Substitutions in a minibinder against archaeal VapC

The target is the archaeal tRNA(fMet)-specific endonuclease VapC.

Target sequence: MNKILIDTMHIYALLTTRESSYVKLSQALDDEKITGVISVTTLPELIIFLGRDIYRKKINELLSLNLEIIDTDRTIAIRAGELHMTYKLPPGDALIAATGISENIKHVLTDDGHFDAVENFIKPINLKTALKMGR

Starting binder sequence: MKLKRIKVKDKFGNIFEAKIIAEPFIDENDYLVVKVNDKDDFEMSFYVKVSKIKTIYEKDKTLYIEFK

Predicted complex (target, then binder):
Amino acid sequence: MNKILIDTMHIYALLTTRESSYVKLSQALDDEKITGVISVTTLPELIIFLGRDIYRKKINELLSLNLEIIDTDRTIAIRAGELHMTYKLPPGDALIAATGISENIKHVLTDDGHFDAVENFIKPINLKTALKMGR
Amino acid sequence: MKLKRIKVKDKFGNIFEAKIIAEPFIDENDYLVVKVNDKDDFEMSFYVKVSKIKTIYEKDKTLYIEFK
């Protein structure tokens, strides 16, 4: 079973687009071919991106998906601060990376180049690669 | 367990040092996997593709790695 940490923008696309690649991602999650994981800190970012009129509906849809949502504990928070200081990840990225590292997850689905700096702790992969892992 | 610590200089010049807590191994995708405790004693894993290693050696129970 392949656990994949998923960044906020891919979750946003999963909730808002009908593109075949995101339909396939949704199916892989539902069929448990991928164990999808998100940081709880993705929730406030999604609310900001989705906006006041639609976020409640979309968050309810997210909560019905077969995704694991990881709360930010003190270990994750401290590690995020260290990642920001050492590897220059913006704070939001640092919280996401710290979540995956603390959960011993090998891969993060992201197109954000900031994650290259932490590739030896959690490896950034794109959507094509994530879908291949789910086959 | 033979090895006690790992010290790594990555391609960006960052230094990673930690206590090894399990025997390092090479996984099915040719990644060297090293489970460690960070400086706050929190568990984490370090991964490096074997083909990306420039040098690897042991001295005084410390595993040293430098990337290409």

All structures and effects on binding here are computed rather than measured, reflecting how a structure prediction model judges each interface.

1. The model suggests that Phe42→Leu, in the binder's fifth strand, leaves affinity about where it was. Both side chains rest against target Thr75, and the backbone hydrogen bond to target Arg79 survives. Leucine seems an adequate hydrophobic stand-in for the ring, but the starting sequence remains the working design.

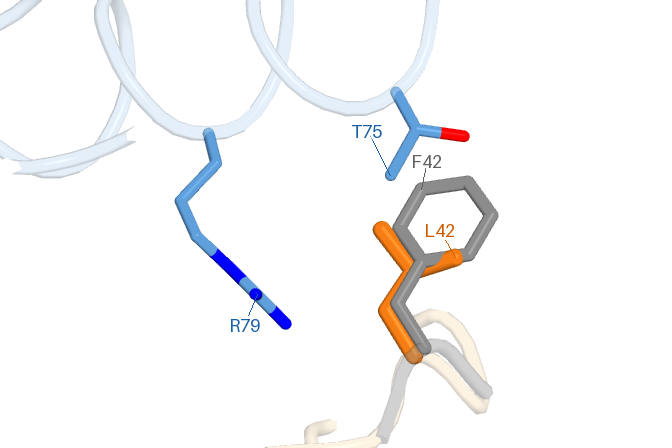
Phe42→Leu, with the old side chain in gray, the new one in orange, and target Thr75 and Arg79 in blue. Each close-up shows one of several predicted models, with close polar atoms joined by dashes; the text goes by what most predictions agree on, which may be fewer bonds.

2. With Ser45→Leu, further along that strand, binding holds roughly steady, per the model. Serine only grazes target Asn104, Asn120 and Phe121. Leucine settles against Asn104, and binder Tyr31 now leans on target Lys106, but the added contact brings no clear benefit and the substitution is not kept.

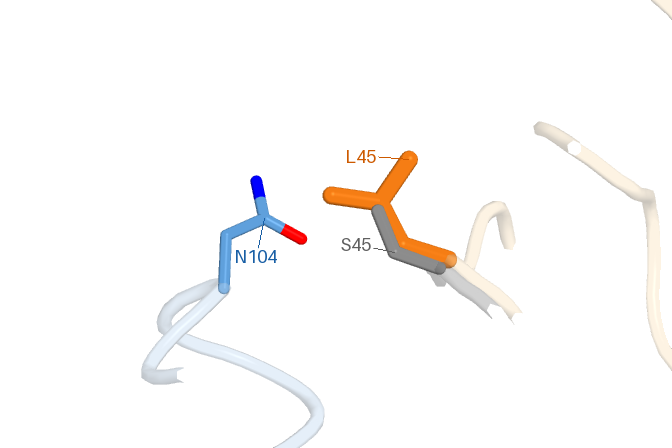
Ser45→Leu beside target Asn104.

3. Tyr31→Phe, in the fourth strand, is predicted to make the binder inferior to the working design. Tyrosine only brushes target Lys123, yet without its hydroxyl the model cannot place the binder reliably. The polar tip may be useful near lysine, though so light a contact hardly explains the loss. Tyr31 stays.

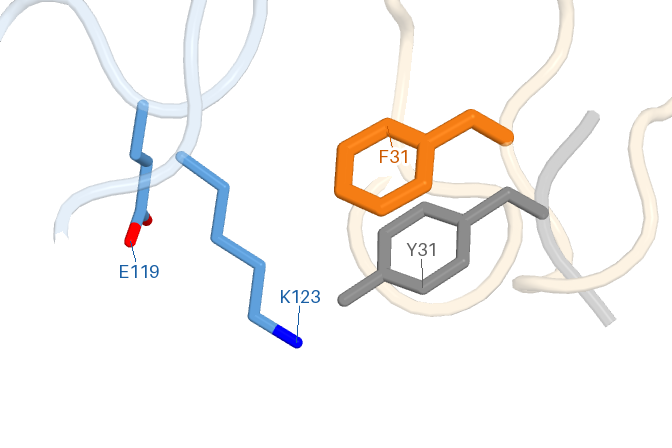
Tyr31→Phe with target Glu119 and Lys123.

4. The Phe16→Leu mutant, altered in the second strand, is expected to bind more weakly than the working design. The original ring lies against target Phe121, while the mutant has no dependable docked arrangement. Leucine is also hydrophobic, so the size or flat face of the ring probably matters. Phe16 is retained.

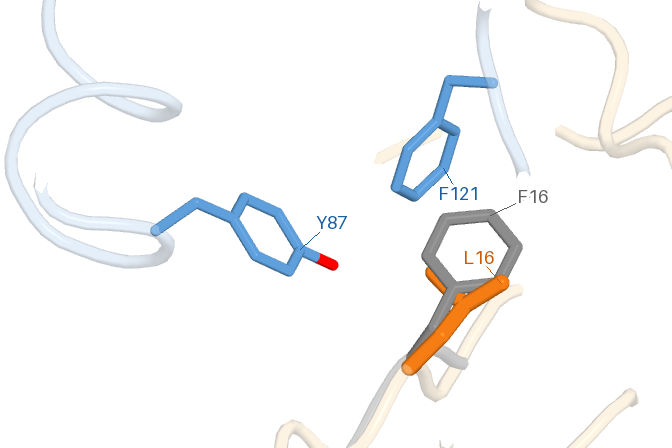
Phe16→Leu with target Tyr87 and Phe121.

5. The computed call for Asp27→Glu, in the third strand, is that binding is essentially flat. Either acid forms a salt bridge with target Lys106, whose flexible side chain can presumably accommodate the extra methylene. Binder Phe42 loses its backbone hydrogen bond to target Arg79 at no evident net cost. The working design keeps Asp27.

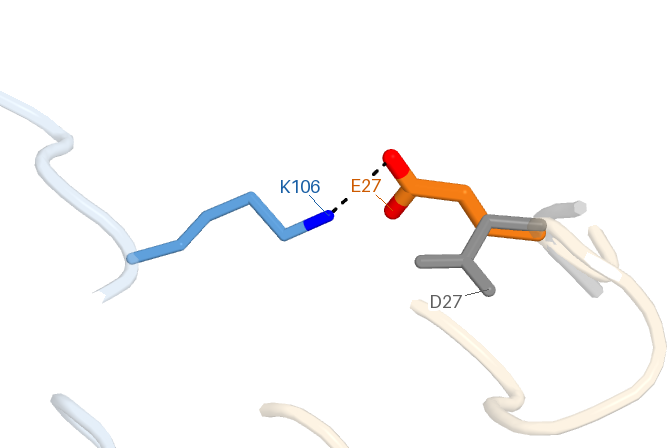
Asp27→Glu next to target Lys106.

6. Predicted affinity for the Tyr47→Met mutant goes down. This fifth-strand tyrosine nestles against target Lys106, Asn120 and Phe121, and its hydrogen bonding to Asn120 includes a backbone-to-backbone link. Methionine leaves the binder's placement uncertain, perhaps because a flexible chain cannot cover that surface as a broad ring does. It is not adopted.

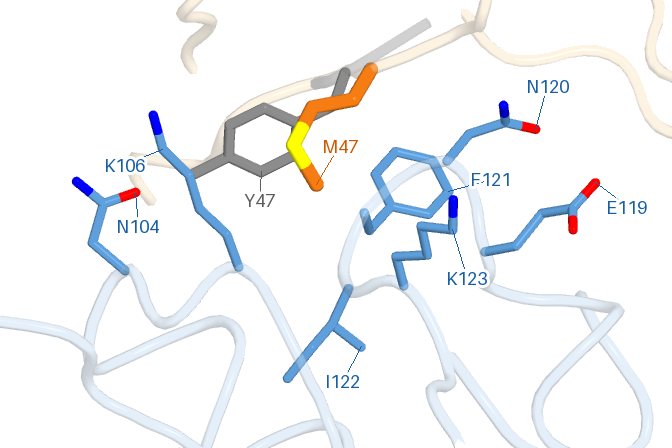
Tyr47→Met among target residues including Lys106, Asn120 and Phe121.

7. The model suggests that Tyr47→Lys leaves affinity lower than that of the working design. No trustworthy complex emerges, so the new contacts are unknown. Losing the ring against target Asn120 and Phe121 is the likely problem shared with methionine, and a positive charge near target Lys106 may add to it. Tyr47 stays.

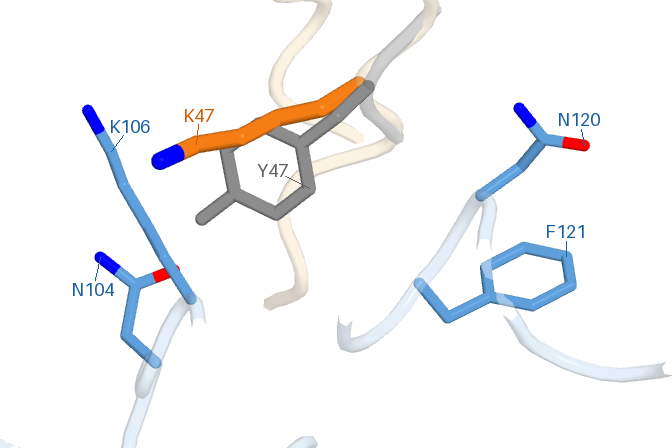
Tyr47→Lys, laid onto the earlier design's pose, with target Asn104, Lys106, Asn120 and Phe121.

8. With Asn29→Asp, in a binder loop, modelled binding rises. The neutral amide has no consistent partner, whereas the similarly sized carboxylate forms a salt bridge with target Lys106, already paired with binder Asp27. Binder Tyr31 also comes against that lysine, while binder Phe67 loses its packing with target Asn120. Better charge complementarity is the likely benefit, and this mutant becomes the working design.

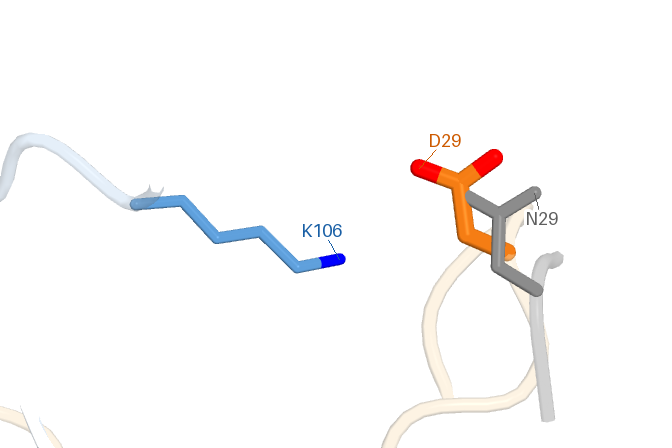
Asn29→Asp beside target Lys106.

9. Glu43→Pro, in the fifth strand, is predicted to make the binder superior to the working design. Both residues make a backbone hydrogen bond to target Arg79, so the contacts do not explain the gain. Proline restricts the main chain and may hold it in a shape suited to that bond. Pro43 is carried forward with Asp29.

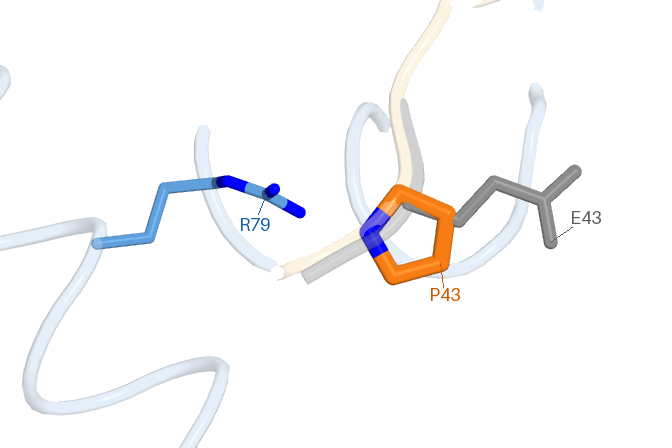
Glu43→Pro beside target Arg79.

10. The Val48→Ala mutant is computed to bind more strongly than the working design. This fifth-strand position only skims target Asn120 before and after, leaving no direct explanation. A smaller side chain might let the strand settle better around neighboring binder Tyr47. Ala48 joins the working design.

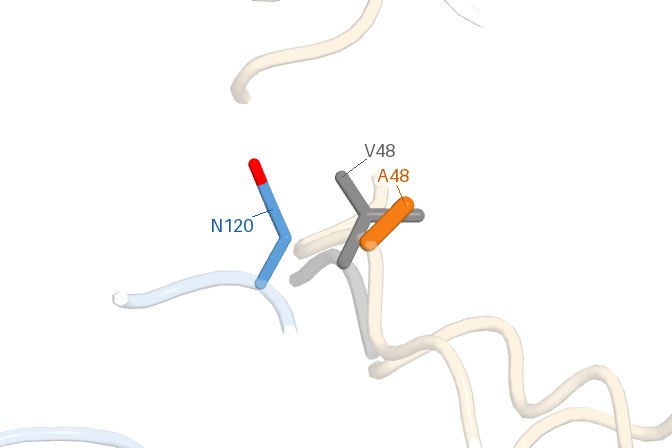
Val48→Ala near target Asn120.

11. For Tyr47→Gly, the computed call is that binding is sharply down. Backbone hydrogen bonding to target Asn120 persists, but the ring's contacts with target Lys106, Asn120 and Phe121 vanish. Binder Tyr31 trades its contact with Lys106 for a hydrogen bond to target Lys123. Together with methionine and lysine, glycine suggests that the aromatic side chain matters beyond the backbone pairing. The mutant is dropped.

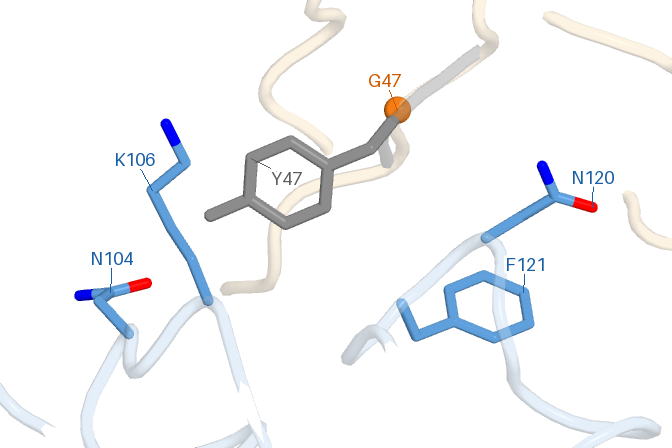
Tyr47→Gly with target Asn104, Lys106, Asn120 and Phe121.

12. Predicted affinity for the Asp29→Tyr mutant falls steeply. The loop's salt bridge to target Lys106 gives way to a glancing touch. Since both asparagine and tyrosine fare worse than aspartate, negative charge appears to count for more than polarity or bulk here. Asp29 is kept.

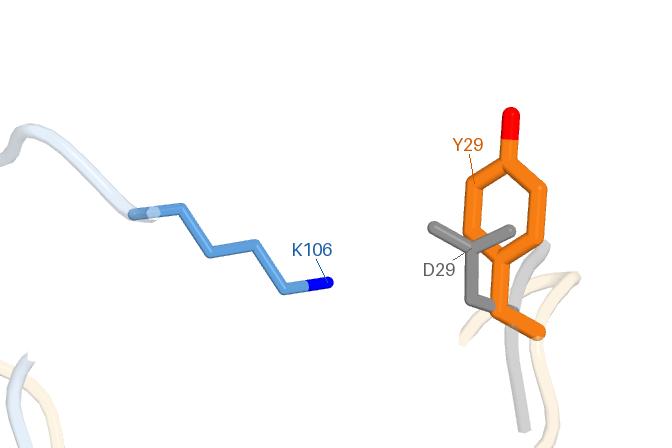
Asp29→Tyr near target Lys106.

13. The model suggests that Asn14→Ile in the second strand, together with Phe67→Leu in the seventh, leaves affinity higher than before. Isoleucine sits against target Tyr87 as asparagine does, and may offer that ring a better nonpolar surface. Leu67 only grazes target Asn120, which Phe67 contacts more fully in this comparison, and binder Phe12 eases away from target Asp116 and Ala117. Neither substitution is tested alone, so the gain belongs to the pair, and both are carried forward.

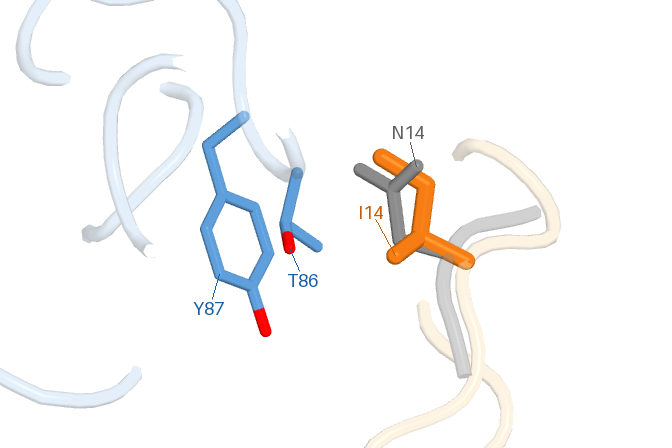
Asn14→Ile with target Thr86 and Tyr87.

14. Phe12→His in a loop, combined with Phe42→Pro, is predicted to make the binder far inferior to the working design. His12 loses the faint contact with target Asp116 and Ala117. Phe42 by now reaches target Ile78 as well as Thr75, while proline keeps only Thr75 and the backbone bond to target Arg79. That arginine loses its salt bridge with binder Asp38 and its hydrogen bond with binder Pro43, and binder Asp41 ends up near the like-charged target Glu82. Local distortion is plausible, but the two effects cannot be separated. Neither substitution is kept.

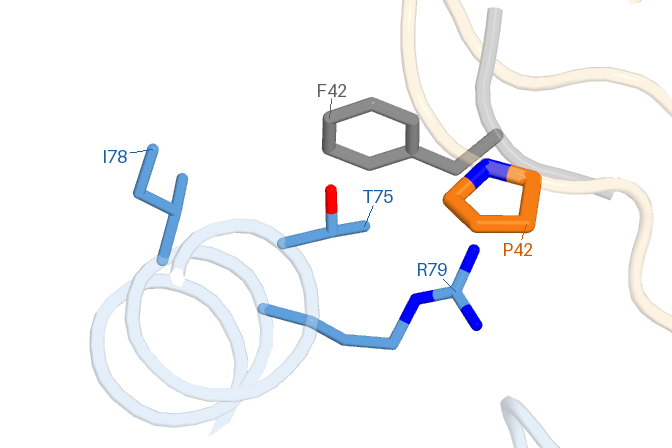
Phe42→Pro with target Thr75, Ile78 and Arg79.

15. The Pro43→Ile mutant is expected to bind much more weakly than the working design. Isoleucine finds no stable contact, and binder positions 42 and 43 both lose their backbone hydrogen bonds to target Arg79, although Phe42 now rests against it. With glutamate also ranking below proline, this supports a role for proline in shaping the backbone. Pro43 stays.

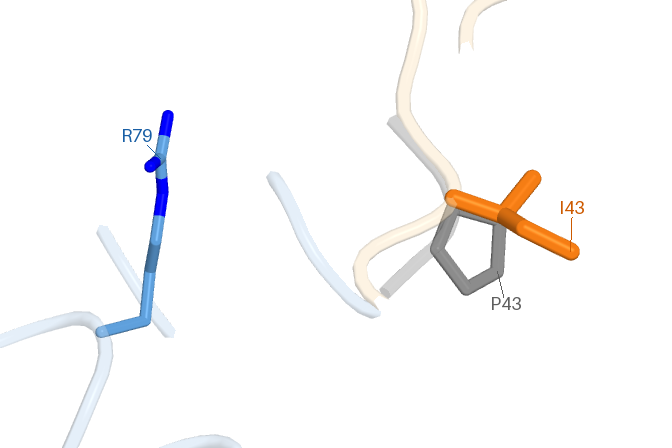
Pro43→Ile near target Arg79.

16. The computed call for Tyr31→Asp is that binding is down. Tyrosine lightly touches target Lys106 and Lys123, whereas aspartate sits close and forms salt bridges with both. Elsewhere, however, binder Lys11 loses its salt bridge to target Glu119, and binder Ile14 comes off target Tyr87. The local attraction may shift the binder at the expense of those contacts. Tyr31 is retained.

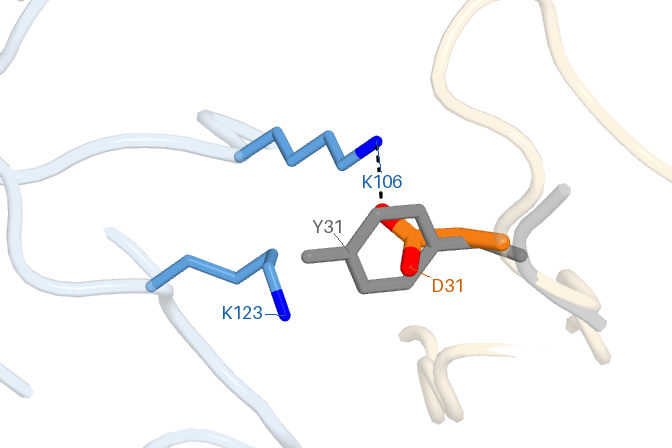
Tyr31→Asp with target Lys106 and Lys123.

17. Predicted affinity for the mutant combining Phe12→Gly and Phe42→Val goes far down. Gly12 gives up the light contact with target Asp116 and Ala117. Val42 meets target Thr75 and Arg79 and keeps the backbone bond, but misses target Ile78. Binder Asp38 and Asp40 approach the negatively charged target Glu82, while binder Lys11 and Ile14 disengage from target Glu119 and Tyr87, respectively. A looser loop, a shorter side chain at 42, or both could be responsible. The working design is unchanged.

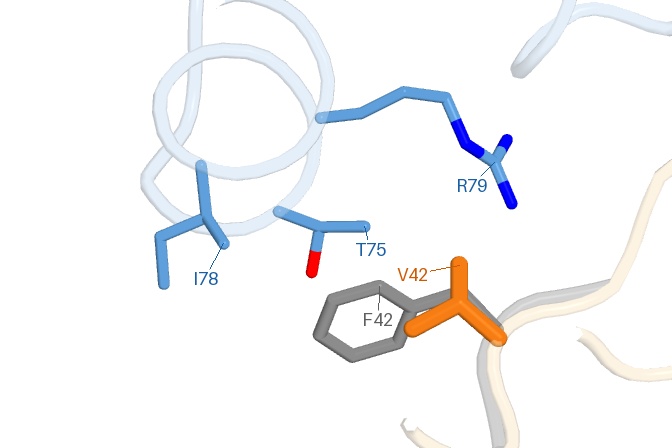
Phe42→Val with target Thr75, Ile78 and Arg79.

The best design of the series is mutant 13, which carries Asn14→Ile, Asn29→Asp, Glu43→Pro, Val48→Ala and Phe67→Leu. It is predicted to bind far better than the start, and its interface is modelled with confidence.

Final binder sequence: MKLKRIKVKDKFGIIFEAKIIAEPFIDEDDYLVVKVNDKDDFPMSFYAKVSKIKTIYEKDKTLYIELK

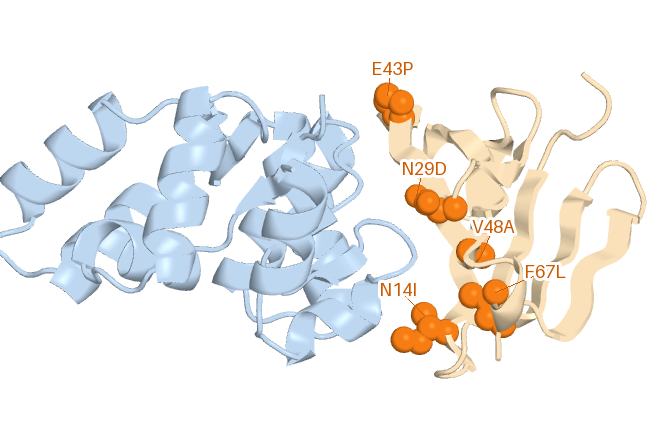
The whole final complex, with the target in pale blue, the binder in pale orange, and side chains that differ from the start as orange spheres.

The predictions favor an interface built on the binder's fifth strand. Tyr47 pairs with the backbone of target Asn120 and lays its ring against target Lys106, Asn120 and Phe121, with a small alanine preferred next door at 48. Proline is favored at 43, where the backbone meets target Arg79. Position 42 suits a sizeable hydrophobic residue near target Thr75 and Ile78, with leucine matching phenylalanine in the starting design. Binder Met44 contacts target Arg79, Ile101 and Phe121, and binder Phe46 contacts target Asn120, though neither is varied. Binder Ser45 ends up hydrogen bonded to target Asn104.

Around that strand, the predictions favor an aromatic ring at binder position 16 against target Phe121, acids at 27 and 29 near target Lys106, tyrosine at 31, and Ile14 with Leu67 as a pair. The case for Asp29 rests on the comparisons, since its salt bridge is not a steady feature of the final model. Salt bridges from binder Lys11 to target Glu119 and from binder Asp38 to target Arg79 look worth preserving. The predictions argue against removing the ring at 16 or 47, disturbing the backbone beside target Arg79, crowding acids toward target Glu82, or gaining a local salt bridge at the cost of contacts elsewhere.